Fitting an antibody Fv to a ClpX-type ZB domain

A lysine on a loop, just past a pair of cysteines, marked our site on the target, a ClpX-type ZB domain-containing protein from Photorhabdus. Beside it lay a largely hydrophobic helix face.

The target sequence was: MIANNKHWCNFCGKSQDEVNAIVSGMNNSDICDSCVLRCVGTLILKDGNKLNESANITDSASHQ

The starting Fv was: VH: EVQLQQSGPELEKPGASVKISCMASGYLVALSYINWVKQSNGKSLEWIGNILPLIGLARYNQKFKDKATLTVDKSSSTAYMQLKSLTSEDSAVYYCARTSWEDSSGKLLDYWGQGTSVTVSS VL: DIVMTQSPATLSVTPGDRVSLSCRASQSVRSYLHWYQQKSHESPRLLIKYASESVIPSRFSGSGSGSDFTLSINSVEPEDVGVYYCQNGYSKTPTFGSGTKLEIK

Folding the sequences together gives this model.
């Protein structure tokens, strides 16, 4: 979001001066580079059953 | 399990270069930053920089931008730091450390390698 | 860069004592403050993230926000000997305090 003549990440609250990049969207919305990576990782893990079906992950030592 | 395995100790002469490695496993390596930290005299900690393996994008502390070069071989999940033009001031323990994709905005160093000792002798 | 100032430099205690370690930032880091423990001949280990979120069980707790932070050890044990570092996670260049060495009398 834009406030005090700066872009602020709506996800983590850091200003444009504390992050490497800002991506702007509609309705005064902004996301920083670090928060974009969090989104990608979240989506990968939410699709994990589909990825597991495509890849053989049988060597897991945990309850996964 | 998260693992960061570093290469062994290095002994070098002034003016030489050294390249140390950090092999990462047990997590989403491509999306998580690998950071490098210098520990001088067994106490002072300084962030050197990091690299995002997905795209090979490195960022540096301004103090180290002319000393260190960060690279990654994504296929082997191995990050490298090269130190050039070595002097006695470069003698230190160097750590690699992870910033997970889950916590990258906080610059959290949640898992650390075992450290690599670099000794520069006259 | 944000300068992180830790005090005291050394803290000598008796097992069972409750202790507090101070970390002060030269500018606000909001809650982006992390604590690490380094025992002799070991790598640093994350203890507290985001000022107060414990990673390891119970005896360690963190408090503070903005520029003034505290790490508390409820009842010191001999295995707690080591150096404790705070780290700024707010700015583009992370910075560390100089550490507080905890030792047993």
């Amino acid at each position: 979001m834009i406030a005090n003549n700066k872009h602020w990440c709506n996800f983590c609250g850091k200003s444009q001066d504390e992050v490497n990049a800002i991506v702007s969207g509609m309705n005064n919305s902004d996301i920083c580079d670090s928060c974009v990576l969090r989104c990608v990782g979240t989506l990968i893990l939410k699709d994990g059953n589909k990825l597991n079906e495509s890849a053989n992950i049988t060597d897991s030592a945990s309850h996964q | 399990e998260v693992q960061l395995q570093q290469s062994g100790p290095e002994l070098e002469k002034p003016g030489a270069s050294v390249k140390i490695s950090c092999m990462a496993s047990g997590y989403l390596v491509a999306l998580s930053y690998i950071n490098w930290v210098k520990q001088s005299n067994g106490k002072s900690l300084e962030w050197i920089g990091n690299i995002l393996p997905l795209i090979g994008l490195a960022r540096y502390n301004q103090k180290f931008k002319d000393k260190a070069t960060l690279t990654v071989d994504k296929s082997s999940s191995t990050a490298y730091m090269q130190l050039k033009s070595l002097t006695s001031e470069d003698s230190a323990v160097y750590y690699c450390a992870r910033t997970s994709w889950e916590d990258s905005s906080g610059k959290l160093l949640d898992y650390w390698g075992q450290g690599t000792s670099v000794t520069v002798s006259s | 860069d944000i300068v992180m100032t830790q005090s005291p430099a050394t803290l000598s205690v008796t097992p069972g004592d409750r202790v507090s370690l101070s970390c002060r930032a030269s500018q606000s880091v909001r809650s982006y403050l992390h604590w690490y423990q380094q025992k002799s001949h070991e790598s640093p280990r994350l203890l507290i993230k985001y000022a107060s979120e414990s990673v390891i069980p119970s005896r360690f707790s963190g408090s503070g926000s903005g520029s003034d932070f505290t790490l508390s050890i409820n009842s010191v044990e001999p295995e707690d000997v080591g150096v404790y570092y705070c780290q700024n996670g707010y700015s583009k260049t992370p910075t560390f305090g100089s550490g507080t060495k905890l030792e047993i009398k």

All structures and binding outcomes were computed rather than measured. Numbering ran sequentially along each chain. Antibody residues are labelled VH or VL, and unlabelled residues belong to the target. Each variant was compared with the parent sequence, the best design up to that point.

1. We began with VH L31T and VL K92H. The leucine had rested on V40, while the lysine lay against E18 and V19 and hydrogen-bonded to the V19 backbone. For this variant, the interface was predicted to bind worse. No reliable pose emerged, so neither change could be singled out.

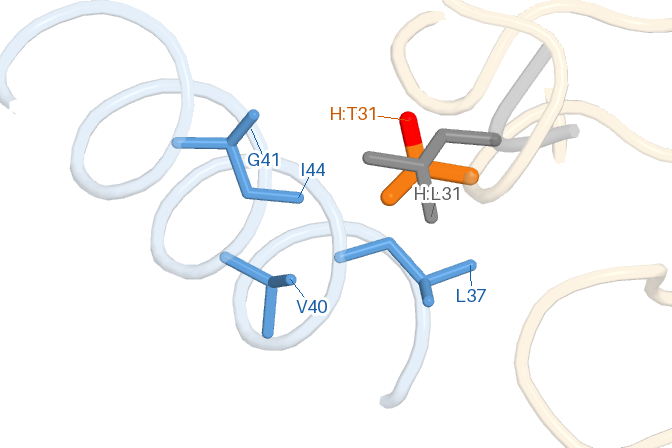
VH L31T is shown near L37, V40, G41 and I44, with the old side chain gray, the new one orange and target residues blue. Throughout, dashed lines are the polar contacts of just the one model drawn; the text goes by what most predictions agree on, which may be fewer bonds.

2. Next came VH R59T, replacing an arginine hydrogen-bonded to N20, and VL K92T, replacing the lysine on E18 and V19. The modelled complex seemed about as tightly bound, and the parent sequence stayed. VH T59 only grazed N20, and VL T92 kept the packing without the hydrogen bond, suggesting that neither charge was essential.

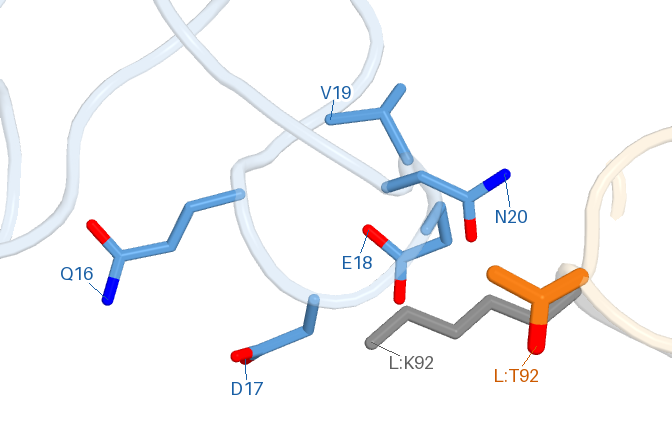
VL K92T is shown beside E18, V19 and N20.

3. VH L28K altered a leucine that brushed G41 and L45. VL Y32I replaced a tyrosine that lay against K14, the loop lysine, and hydrogen-bonded to the C12 backbone. The prediction: probably a worse binder. Without a dependable pose, the cause remained open.

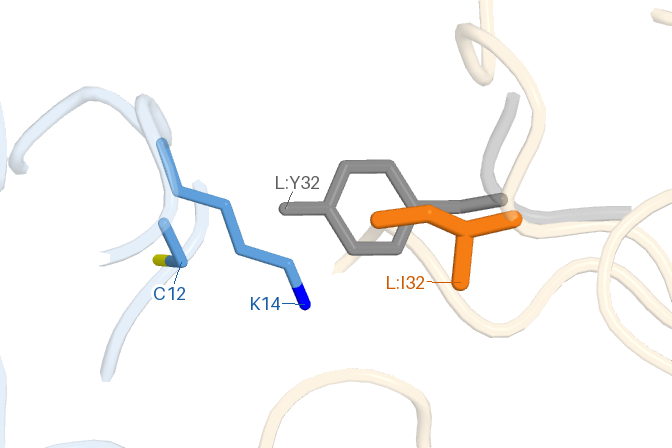
VL Y32I is shown with C12 and K14.

4. VH W101L shrank a tryptophan spanning R38, G41, T42 and L45. Predicted binding was roughly equivalent, so we kept the tryptophan. The leucine covered L37 and G41, and neighbouring contacts rearranged, with VH R59 gaining a salt bridge to D33. Such gains may have offset the lost coverage.

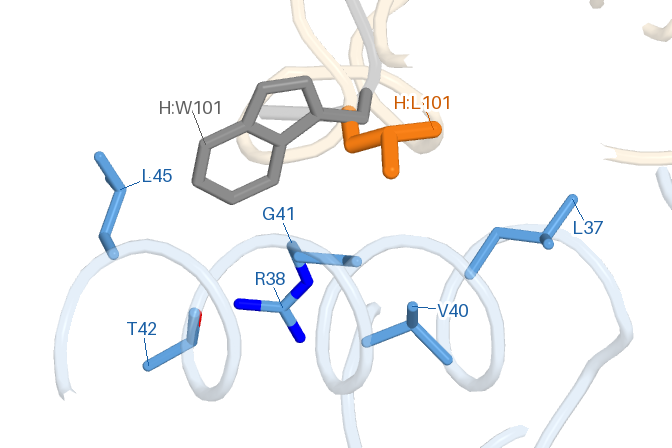
VH W101L is shown among L37, R38, G41, T42 and L45.

5. VH L31R and VH Y33R put arginines in place of residues packed on V40 and L37, respectively. What we saw was looser predicted binding. The variant had no trustworthy pose, but charges against these greasy side chains were plausibly costly to bury.

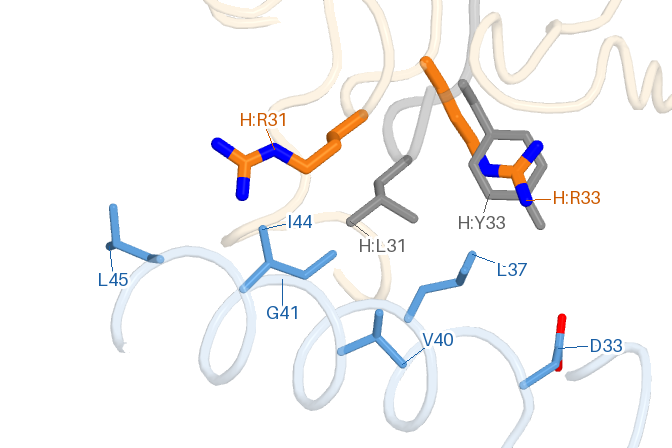
VH L31R and VH Y33R are shown near D33, L37, V40 and I44.

6. VL Y90L replaced a tyrosine that packed on K14 and E18 and hydrogen-bonded to K14 through its backbone. This variant was predicted to outperform the parent sequence, and took its place. Leucine kept all those contacts. VL R30 gained a salt bridge to E18, although VH R59 lost its hydrogen bond to N20. The smaller side chain perhaps gave VL R30 room to reach the glutamate.

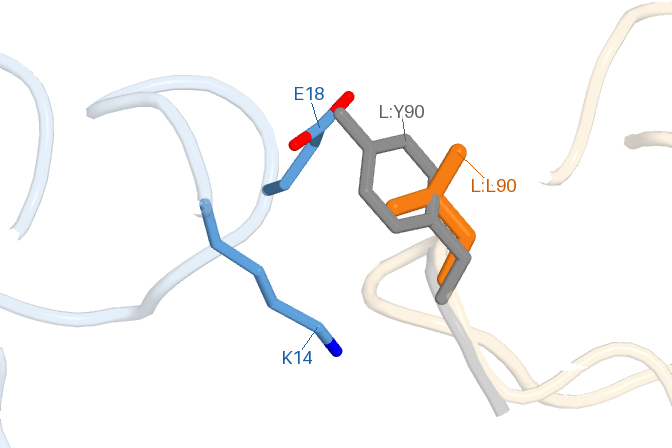
VL Y90L is shown with K14 and E18.

7. VH P53F changed a proline with no lasting target contact, and VL R30S removed the arginine that bound E18 and the G13 backbone. The interface was predicted to bind far worse, with no reliable pose. Serine was presumably too short to reach those partners, but losing the proline could also have reshaped its loop.

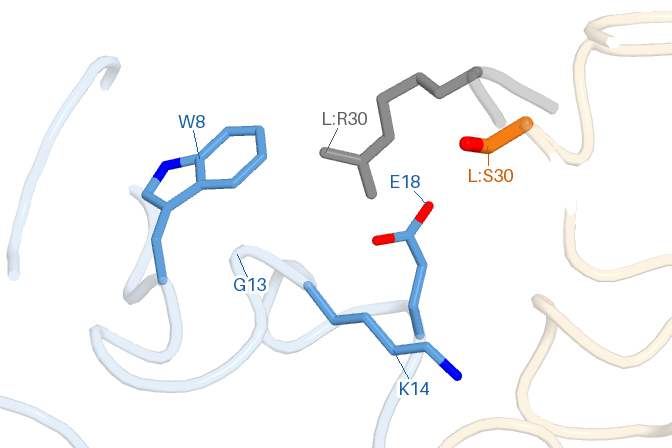
VL R30S is shown near W8, G13, K14 and E18.

8. VH Y27F and VH L28I changed a tyrosine without steady contact and a leucine that just reached L45. The modelled complex seemed about as tightly bound, and neither change was kept. Both residues remained peripheral, which probably explained the indifference.

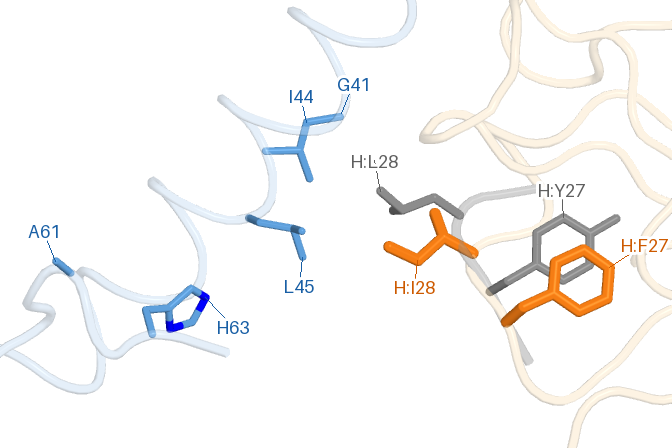
VH L28I and VH Y27F are shown near G41, I44 and L45.

9. Two glycines followed: VH G26T, with no steady contact before, and VL G89L, where the backbone had hydrogen-bonded to K14. The prediction: probably a much worse binder. No convincing pose was found. Glycine permits tight turns and close approaches, so either replacement might have strained a loop.

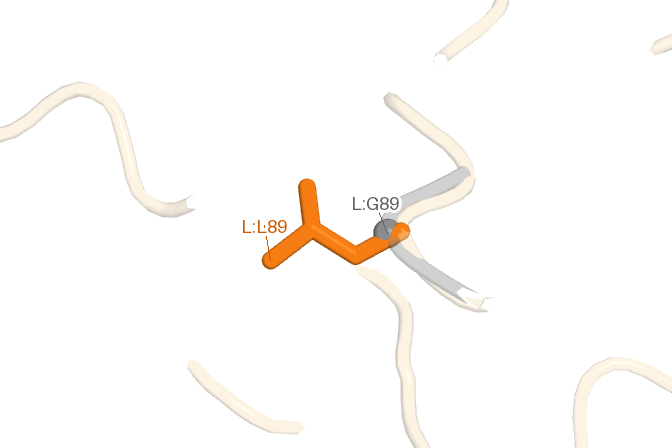
VL G89L is shown laid onto the earlier design's pose, with no target residue near enough to draw.

10. VH L31I reshaped the leucine on V40, and VH K107N neutralised a lysine that grazed K14. Predicted binding was stronger, and both changes entered the parent sequence. Each residue kept its contact, while VH Y33 gained a hydrogen bond to S34 and VH W101 left T42. A snugger helix fit or less repulsion from K14 could have been responsible.

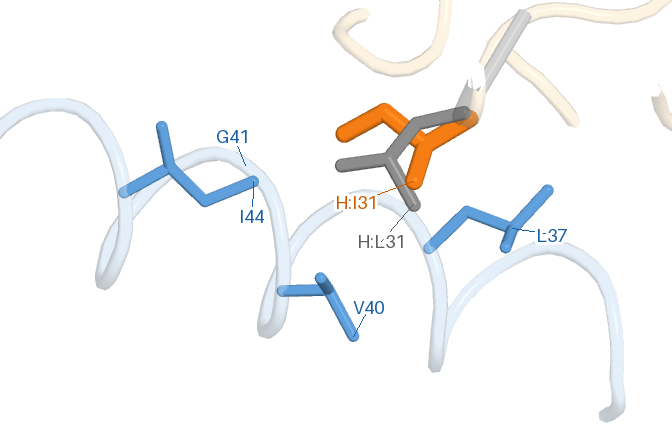
VH L31I is shown with L37, V40, G41 and I44.

11. VH I31L restored leucine over V40, while VL R30N replaced the arginine holding G13 and E18. The calculation pointed to looser binding. The pose shifted: leucine touched L37 and V40, the asparagine made no steady contact, and VH Y33 lost its bond to S34. The missing salt bridge was a likely contributor, though the reversal may also have mattered.

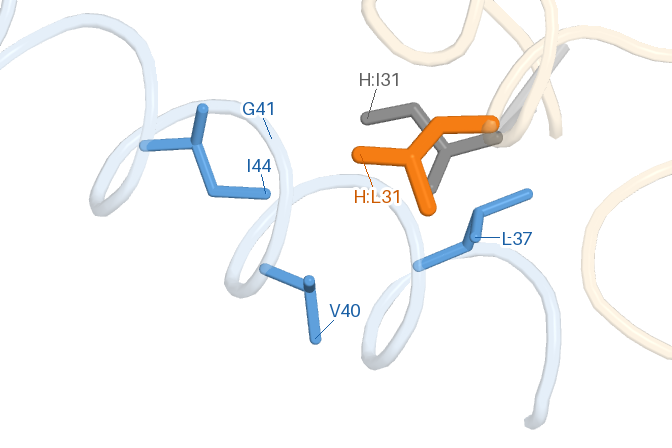
VH I31L is shown with L37, V40, G41 and I44.

12. VL G89L returned alone, again at the backbone contact with K14. The variant was predicted to perform worse than the parent sequence. That hydrogen bond survived, but the pose moved and both VH Y33 and VH S104 lost their bonds to S34. The added bulk apparently disturbed how the Fv sat on the target.

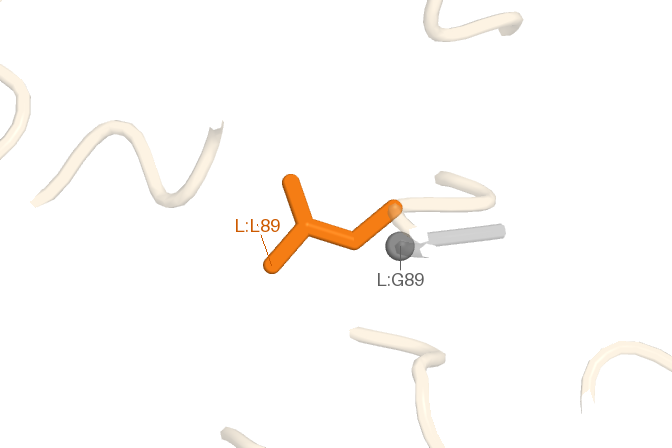
VL G89L is shown with no target residue close enough to draw.

13. VH S104A and VL Y32F each removed a hydroxyl. The serine had hydrogen-bonded to the S34 backbone and the tyrosine to the C12 backbone. The interface was predicted to bind better, and this variant became the parent sequence. In a shifted pose, alanine still packed on S34 and phenylalanine on K14, but both hydrogen bonds vanished, as did that from VL K92 to V19. The contacts did not explain the gain, although burying fewer polar groups may have helped.

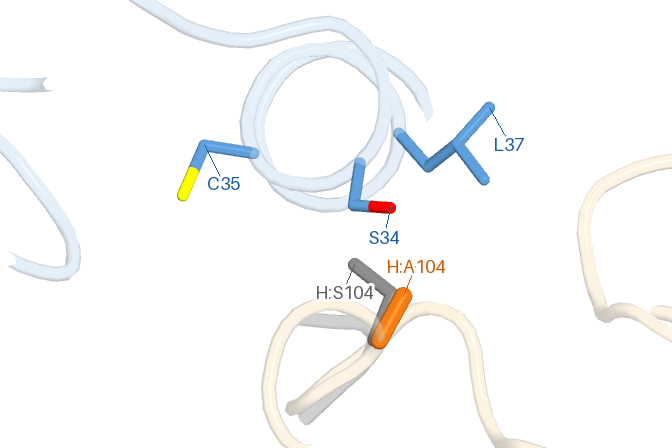
VH S104A is shown beside S34, C35 and L37.

14. VL F32M exchanged the ring lying against K14 for a flexible chain. The modelled complex seemed more loosely bound. Methionine still touched K14 and VL K92 gained contact with D17, but VH Y33 lost its bond to S34. A flat aromatic face probably suited the lysine better, offering broad packing and possibly cation–π attraction.

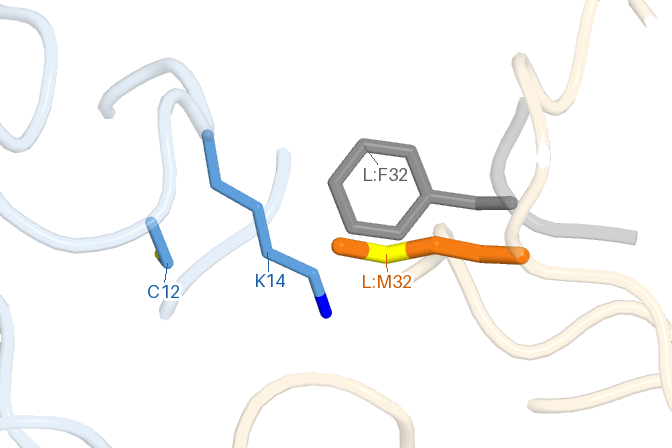
VL F32M is shown with C12 and K14.

15. VH Y33E replaced the tyrosine on L37 and S34, and VL L90K the leucine on K14 and E18. The prediction: probably a much worse binder. The glutamate hardly reached L37 and made no bond to S34. The new lysine kept the backbone bond to K14 and formed a salt bridge with E18, but stopped packing on K14. One ion pair seemingly could not repay the lost packing.

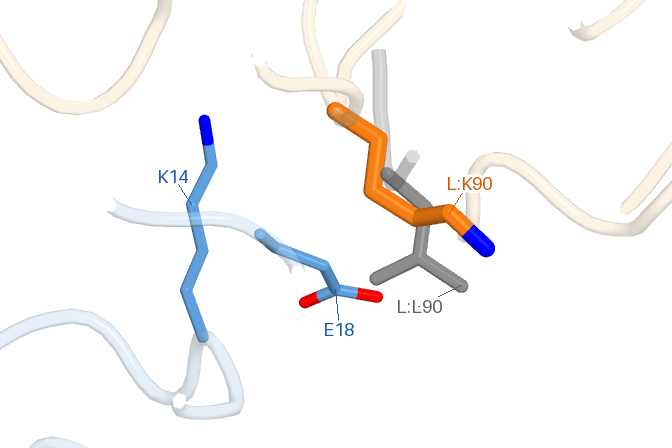
VL L90K is shown with K14 and E18.

The best design was variant 13, predicted to bind far better than the start. It carried VH L31I, S104A and K107N together with VL Y32F and Y90L.

Its sequence was: VH: EVQLQQSGPELEKPGASVKISCMASGYLVAISYINWVKQSNGKSLEWIGNILPLIGLARYNQKFKDKATLTVDKSSSTAYMQLKSLTSEDSAVYYCARTSWEDASGNLLDYWGQGTSVTVSS VL: DIVMTQSPATLSVTPGDRVSLSCRASQSVRSFLHWYQQKSHESPRLLIKYASESVIPSRFSGSGSGSDFTLSINSVEPEDVGVYYCQNGLSKTPTFGSGTKLEIK

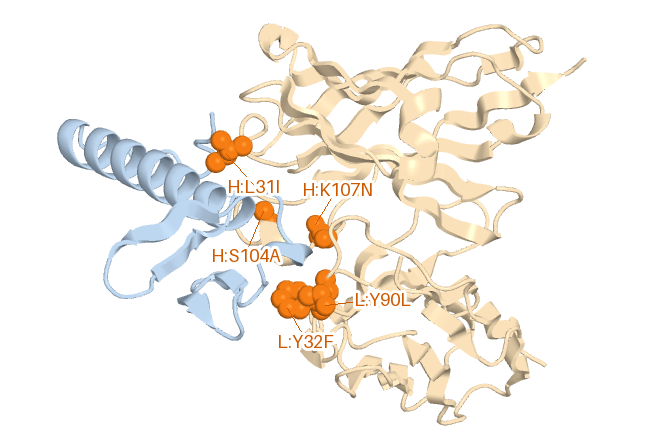
The final complex is shown with the target pale blue, the Fv pale orange and side chains differing from the start as orange spheres.

So what did this target want? Around K14, the predictions favored an aromatic ring at VL 32, leucine at VL 90 and glycine at VL 89, with the backbones of VL 89, VL 90 and VH S105 supplying hydrogen bonds. They also favored keeping VL R30, which reached both G13 and E18.

Along the helix, they favored hydrophobic cover: VH I31 on V40, VH Y33 and VH L52 on L37, and tryptophan or leucine at VH 101. Alanine at VH 104 and a neutral VH 107 looked suitable, though each was tried only alongside another change. The charges at VH 59 and VL 92 appeared dispensable.

The predictions argued against bulk at VL 89 and losing the ring at VL 32. Less directly, because the changes came in pairs, they argued against shortening VL R30 or placing charges at VH 31, VH 33 or VL 90.